# Designing a minibinder for ribosomal protein uS8

The target is small ribosomal subunit protein uS8 from Mycoplasmoides gallisepticum.

Target sequence: MHFDPVADIITKINNANRAKIVELQTEASKLKVAILNILLNEGYIRGYEIYDNKEKTKSILKIKLKFDENRVSSLNGIKQISKPGLRIYVSAEKLPKVLNGLGIAIVSTNEGLMTDKLARAKKIGGEVLAYVW

Starting binder: QNHELSEEELERIEEAFDEDRDAIEREYRESGGRSEEDQERFVARILAAIAAFPRAIKEQAEQNQ

Predicted starting complex, target first:
Amino acid sequence: MHFDPVADIITKINNANRAKIVELQTEASKLKVAILNILLNEGYIRGYEIYDNKEKTKSILKIKLKFDENRVSSLNGIKQISKPGLRIYVSAEKLPKVLNGLGIAIVSTNEGLMTDKLARAKKIGGEVLAYVW
Amino acid sequence: QNHELSEEELERIEEAFDEDRDAIEREYRESGGRSEEDQERFVARILAAIAAFPRAIKEQAEQNQ
């Protein structure tokens, strides 16, 4: 049974966002943390915290979504691109622009996860994990 | 919050997107996906379909005004 941490965190974020729930939890992983750092730095979420569970057998991510006073989310949407059954690799020159630059693509490169803008600036390609807008 | 979609409008757009993406993926898998041209065409189609989803959301929200 194969676990897909990208699908897991995207699904949970979308569900919480649509339900206007400001906090959600998921089992931590290095890949999820890297994704959350990009979302935080780009202003899509308020933040996240990592806790060990009571038994200290696993770590839990507590993610805080960002809503304004009218309950409008800073995150309009997030969609998984690369999936375990079908990975999408793109050269630096062919990296997509989301909404003409108003959104981002999350790209997994040999230098780590980064936005499409940074990957293009560094002239490195990679696996496109998700679109965010 | 001038452009919010109803749950039904959002669901319809998401279903259309999911169907389009599934069809593109199926065509690629059935082609075998071995040549560089097949892979490049698949990537371009998938990225175009995914890029269209936020535009469809925005266009529907503008129609609701």

All structures and binding changes here are computed predictions, unconfirmed by measurement.

## Design 1

Q: Binder Q1 grazes target V72, while binder E25 forms a salt bridge with target K83 and rests against L86. Could Q1H/E25R give a tighter hold?

A: No, a looser hold is predicted, so the starting binder remains the parent, the best design so far. The variant has no reliable placement, perhaps because arginine brings positive charge toward target K83.

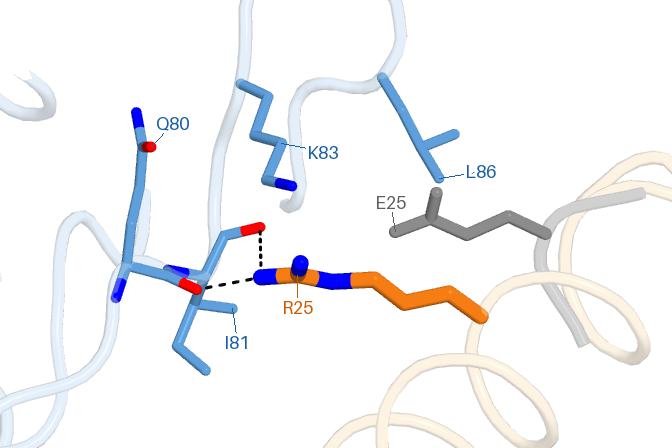
E25R beside target K83 and L86, with the old side chain gray, the new one orange and target residues blue. Here and below, any dashes link polar atoms that lie close in one sampled model; only those that persist from model to model count as bonds in the text.

## Design 2

Q: Binder R21 hydrogen-bonds to the target backbone at Q80 and I81, E25 pairs with target K83, and F53 lies against target K79 and W133. How does R21E/E25L/F53E compare with the parent?

A: Behind it in predicted binding, with no dependable pose. Losing polar contacts or charging an aromatic position could each contribute.

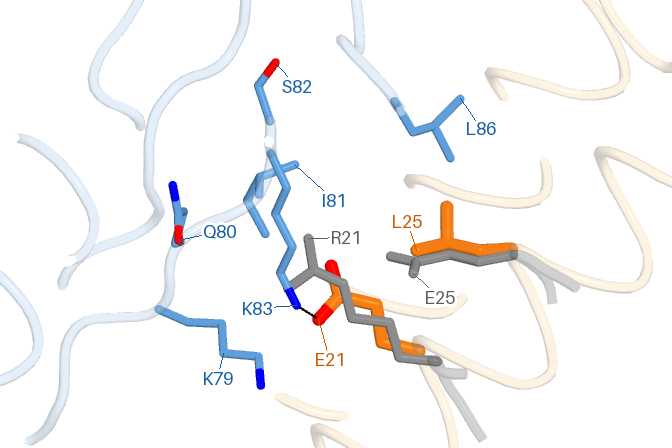
R21E/E25L near target Q80, I81, K83 and L86.

## Design 3

Q: Binder L10 brushes target R18, and P54 sits against target L99 and W133. Does L10I/P54A improve binding?

A: No, the prediction is roughly neutral, and the parent stays. I10 makes no lasting contact and A54 only grazes target L99, suggesting that the proline's packing is dispensable.

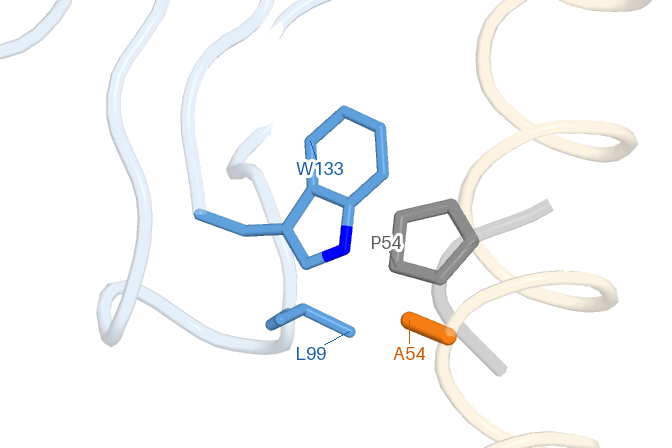
P54A beside target L99 and W133.

## Design 4

Q: Binder loop residue E4 has no stable contact, L10 skims target R18, and E25 meets target K83 and L86. Is E4R/L10V/E25I favourable or unfavourable for binding?

A: Unfavourable in the model, which cannot place it confidently. Isoleucine cannot form the salt bridge, a plausible cause, though the other substitutions may contribute.

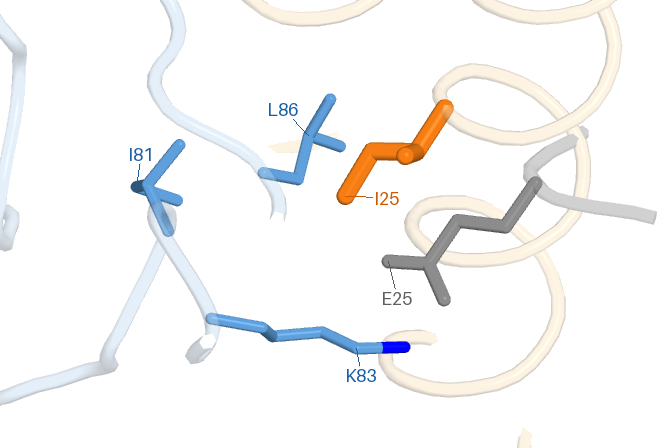
E25I near target I81, K83 and L86.

## Design 5

Q: Binder E4 has no steady partner, while E25 and E40 form salt bridges with target K83 and K94, respectively. If the parent acquires E4F/E25R/E40D, which way would binding move?

A: Downward, the model predicts, and the pose is uncertain. Every design that has removed the negative charge at binder position 25 has done worse, although none changes it alone.

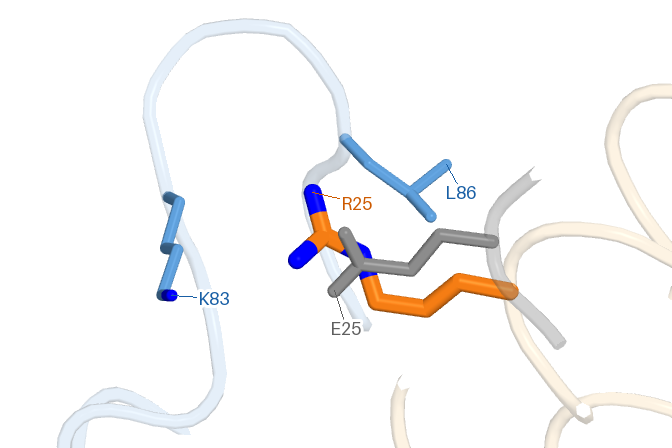
E25R beside target K83 and L86.

## Design 6

Q: Binder E25 contacts target K83 and L86, and L47 in helix 2 leans on target P96. Would you expect E25D/L47V to help engage the target?

A: No, predicted engagement seems unaffected, so neither substitution is kept. The pose shifts and V47 meets target V90. D25 retains both contacts, suggesting that a shorter acid can serve here.

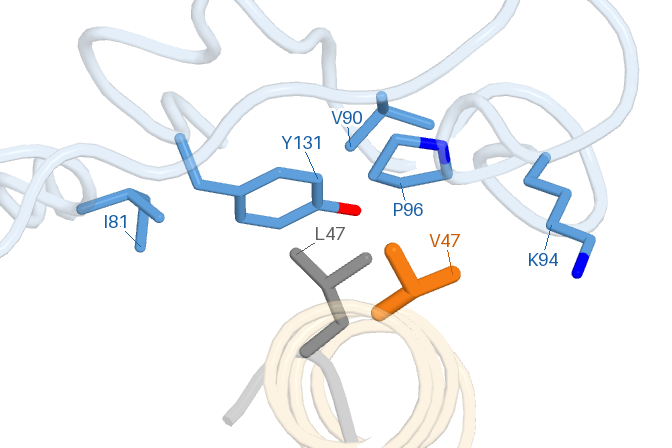
L47V near target V90 and P96.

## Design 7

Q: In helix 2, binder F42 covers target L86 and I88, while I46 has no persistent contact. Could F42L/I46T tighten the hold?

A: Yes, a tighter hold is predicted, and this becomes the parent. In a shifted pose, L42 keeps both partners, T46 reaches target I88, and binder F53 trades target K79 for Y131. Smaller side chains may let the helix settle against this hydrophobic patch.

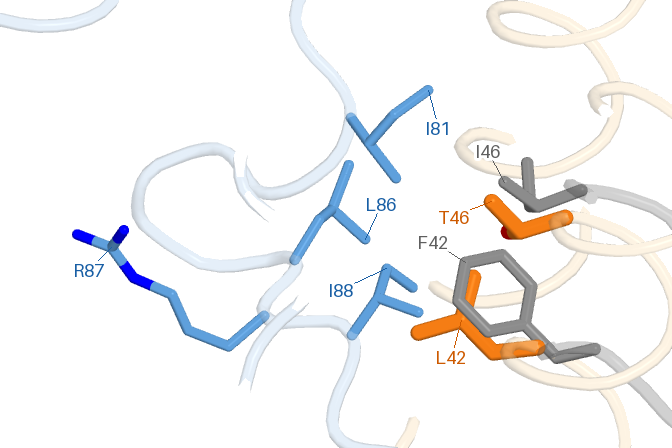
F42L/I46T beside target L86 and I88.

## Design 8

Q: Binder E14 forms a salt bridge with target R18 and touches K79, while binder T46 rests on target I88. How does E14V/T46S stack up against the parent?

A: Far behind it in predicted binding, without a trustworthy pose. Valine removes a charge and serine removes a methyl group, so both ion pairing and packing may suffer.

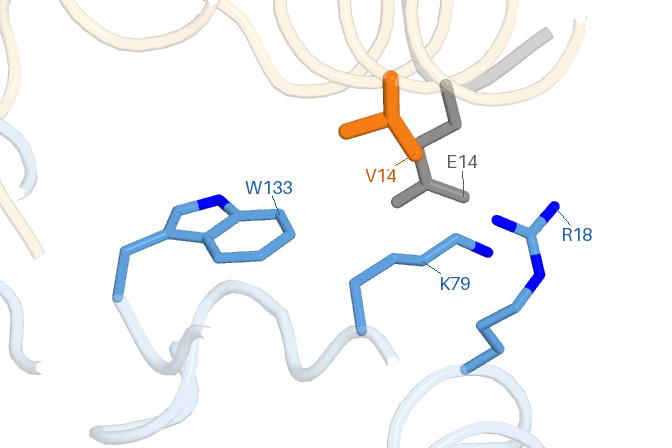
E14V near target R18, K79 and W133.

## Design 9

Q: Binder E14 contacts target R18 and K79, and P54 now lies against target Y131. Does E14V/P54Y improve binding?

A: No, it makes predicted binding worse. V14 meets target W133 and Y54 meets target L99, but binder F53 leaves target Y131. The new packing apparently fails to repay that loss and the missing salt bridge.

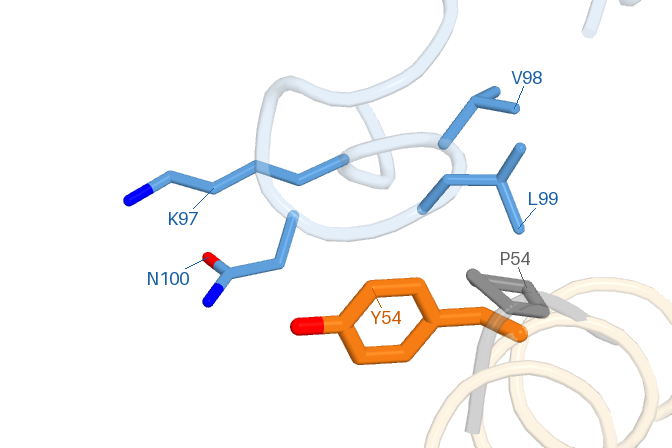
P54Y near target V98 and L99, with the old binder laid onto the new pose.

## Design 10

Q: Binder V43 skims the target strand from I88 to V90, and I50 sits against target I81 and Y131. Is V43N/I50L favourable or unfavourable?

A: Favourable for predicted binding, and both substitutions carry forward. N43 has no steady contact, while L50 touches target I88 and hydrogen-bonds through its backbone to target Y131. The pose shifts, bringing binder F17 onto target I81. Leucine's different branching may improve the fit, though its effect is not isolated.

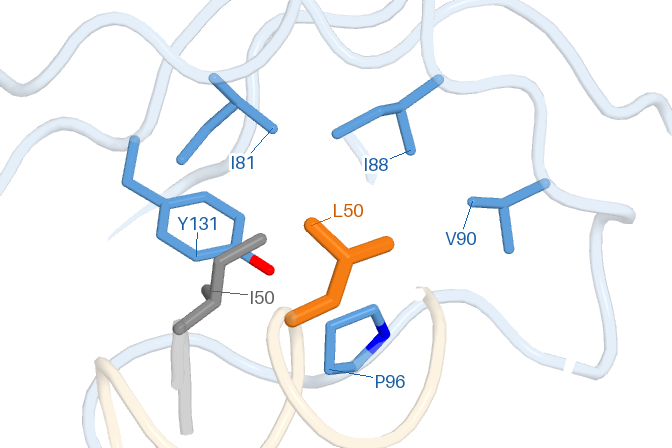
I50L among target I81, I88 and Y131.

## Design 11

Q: Binder L10 rests on target W133, and Q63 has no regular partner. R21 hydrogen-bonds to the target's Q80 and I81 backbone, close to positive K79 and K83. If the parent acquires L10N/R21M/Q63A, where would binding go?

A: Downward, by prediction. N10 hydrogen-bonds to target N76 and W133, and M21 reaches target I88. However, the arginine's hydrogen bonds disappear, and binder D22 and E25 lose their salt bridges to target K83, which may outweigh the gains.

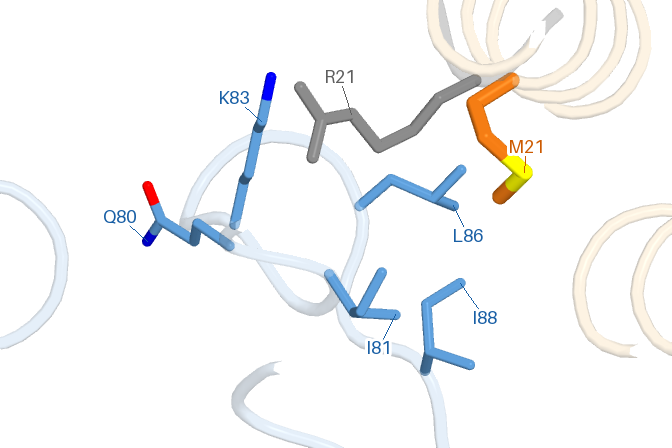
R21M near target Q80, I81, K83 and I88.

## Design 12

Q: Binder E15 lacks a stable contact, R21 bonds to the target backbone near K79 and K83, and P54 touches target V98 and Y131. Would you expect E15R/R21M/P54A to help?

A: Yes, it is predicted to help, and becomes the parent. R15 stays unengaged, M21 grazes target L86, and A54 keeps target Y131. As the pose shifts, binder Q39 gains a hydrogen bond to the target's R87 backbone and packing against Y89. R21M and P54A each appeared earlier without a gain, so the benefit may depend on context.

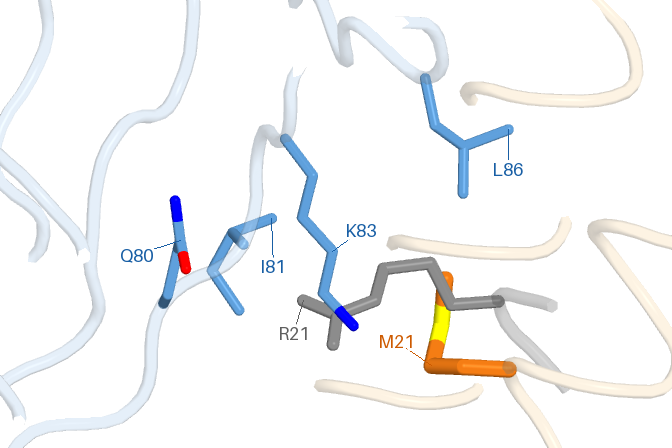
R21M near target I81, K83 and L86.

## Design 13

Q: Binder E25 now simply rests on target L86, Q39 engages target R87 and Y89, and F53 lies against target Y131 and W133. Could E25T/Q39E/F53Y give a tighter hold?

A: No, a far looser hold is predicted, with no credible placement. Glutamate lacks glutamine's side-chain hydrogen-bond donor, and tyrosine adds a hydroxyl that may be hard to bury. Either could hurt, as could losing E25.

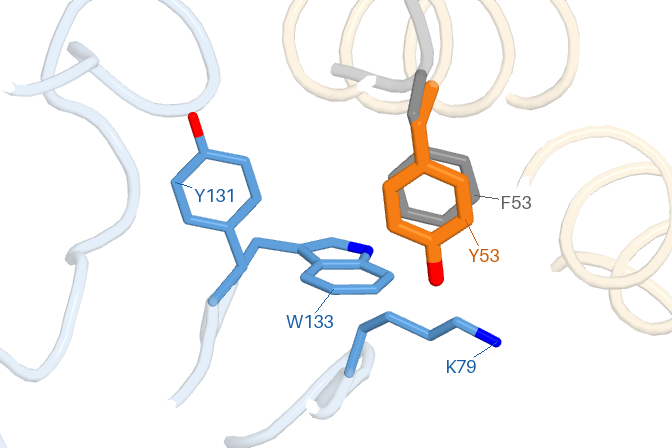
F53Y beside target K79, Y131 and W133.

## Design 14

Q: Binder E14 pairs with target R18, and T46 touches target I88. How does E14D/T46M measure up to the parent?

A: Far behind it in computed binding. D14 merely brushes target K79. M46 contacts target L86 and I88, but binder Y28 and Q39 lose their contacts in that region. The acid may be too short and the methionine too bulky.

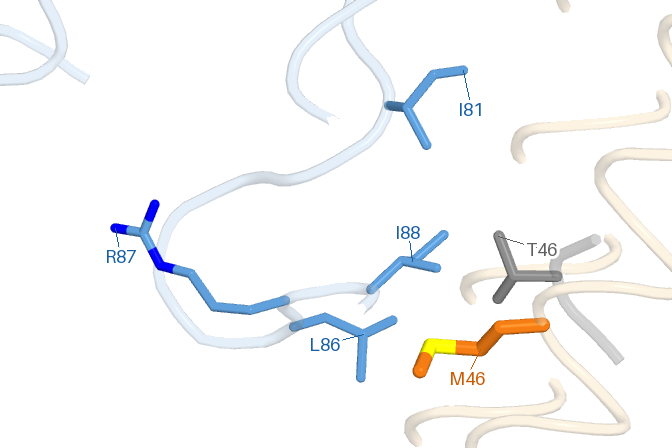
T46M beside target L86, R87 and I88.

## Design 15

Q: In helix 1, binder E14 pairs with target R18, and R29 grazes target G85. Does E14V/R29F improve binding?

A: No, modelled binding worsens. F29 settles against target L86, while V14 only skims target W133. The lost salt bridge is the likeliest cost, consistent with the other E14V designs.

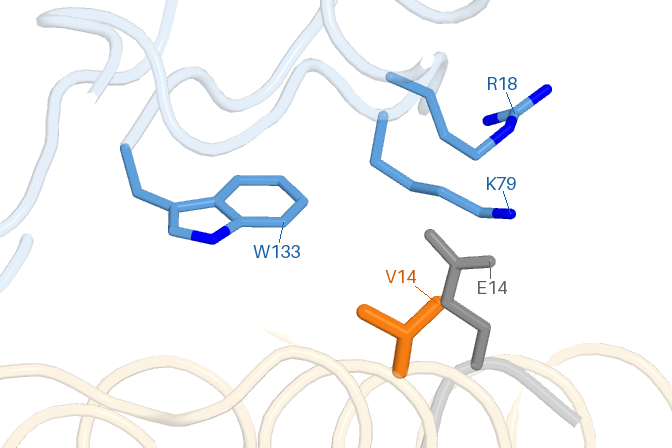
E14V near target R18, K79 and W133.

## Design 16

Q: Binder N2 has no lasting contact, F17 lies along target K79, and Y28 covers target L86. Is N2D/F17D/Y28V favourable or unfavourable?

A: Strongly unfavourable in the prediction, with no reliable pose. Removing both rings probably strips helix 1 of packing surface. A nearby lysine need not call for an acid, since its long hydrocarbon stem can also support a ring.

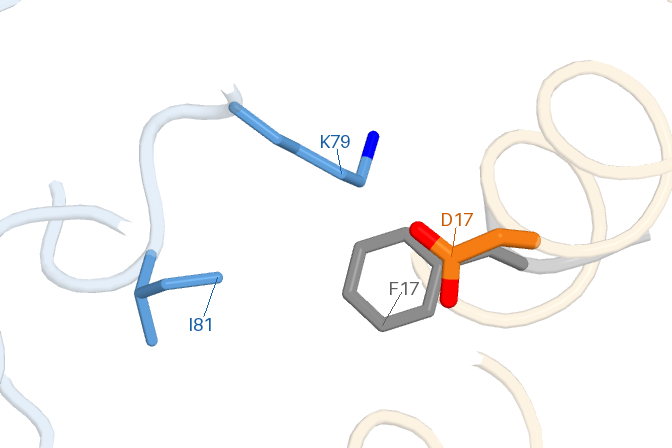
F17D beside target K79 and I81.

## Design 17

Q: Binder E14 pairs with target R18, and L50 nestles among target I81, L99 and Y131. If the parent acquires E14D/L50F, which way would binding move?

A: Sharply downward, the model predicts. D14 pairs with target K79 instead, F50 contacts target I81, V98 and Y131, and binder Q39 leaves target Y89. These contacts do not readily explain so large a drop.

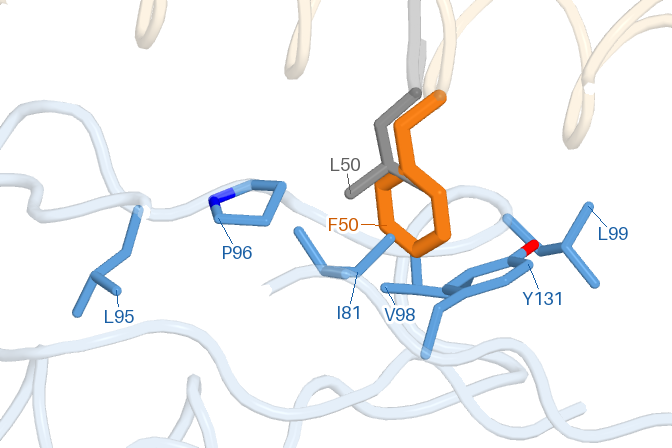
L50F among target I81, V98, L99 and Y131.

## Design 18

Q: Binder E4 brushes target V72 and N76, L10 rests on target W133, and I13 has no steady partner. Would you expect E4H/L10N/I13L to help engagement?

A: Yes, the model says it should help, and all three are kept. H4 and L13 make no stable contact, but N10 hydrogen-bonds to target W133 and the N76 backbone. Binder H3 also reaches target L102, and E7 pairs with target K20. These additions may explain the gain, though N10 makes the same bonds in design 11, which does worse.

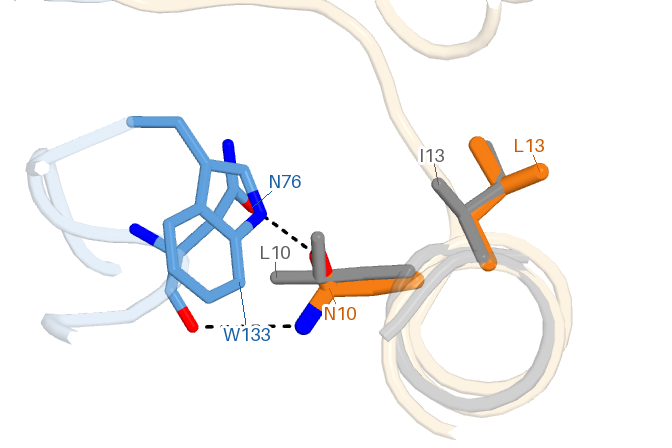
L10N/I13L near target N76 and W133, with the old binder laid onto the new pose.

## What the predictions favour

Design 18 is the overall best, with a confidently modelled interface and far better predicted binding than the start. It carries E4H/L10N/I13L/E15R/R21M/F42L/V43N/I46T/I50L/P54A.

Final sequence: QNHHLSEEENERLERAFDEDMDAIEREYRESGGRSEEDQERLNARTLAALAAFARAIKEQAEQNQ

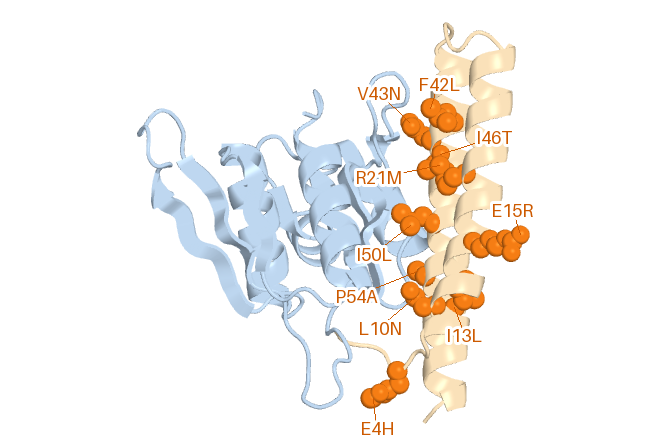
The final complex, with the target pale blue, the binder pale orange and side chains that differ from the start as orange spheres.

Substitutions always come in groups here, so single-position preferences are inferences. On binder helix 1, the predictions favour glutamate at 14, which pairs with target R18 in earlier parents and K79 in the final model. They also favour aromatic rings at 17, against target K79 and I81, and at 28, against target L86. An acid suits position 25, and asparagine at 10 can hydrogen-bond to target N76 and W133.

On helix 2, they favour leucine at 42 and threonine at 46 over the target's L86 and I88 patch, with amides at 39 and 43 bonding to the target backbone at R87 and Y89. Leucine at 50, phenylalanine at 53 and a small residue at 54 cover the target surface around Y131 and W133.

The predictions discourage shortening or neutralising binder E14, removing the acid at 25, stripping the rings from 17 and 28, adding bulk at 46 or 50, and placing polar groups at 53.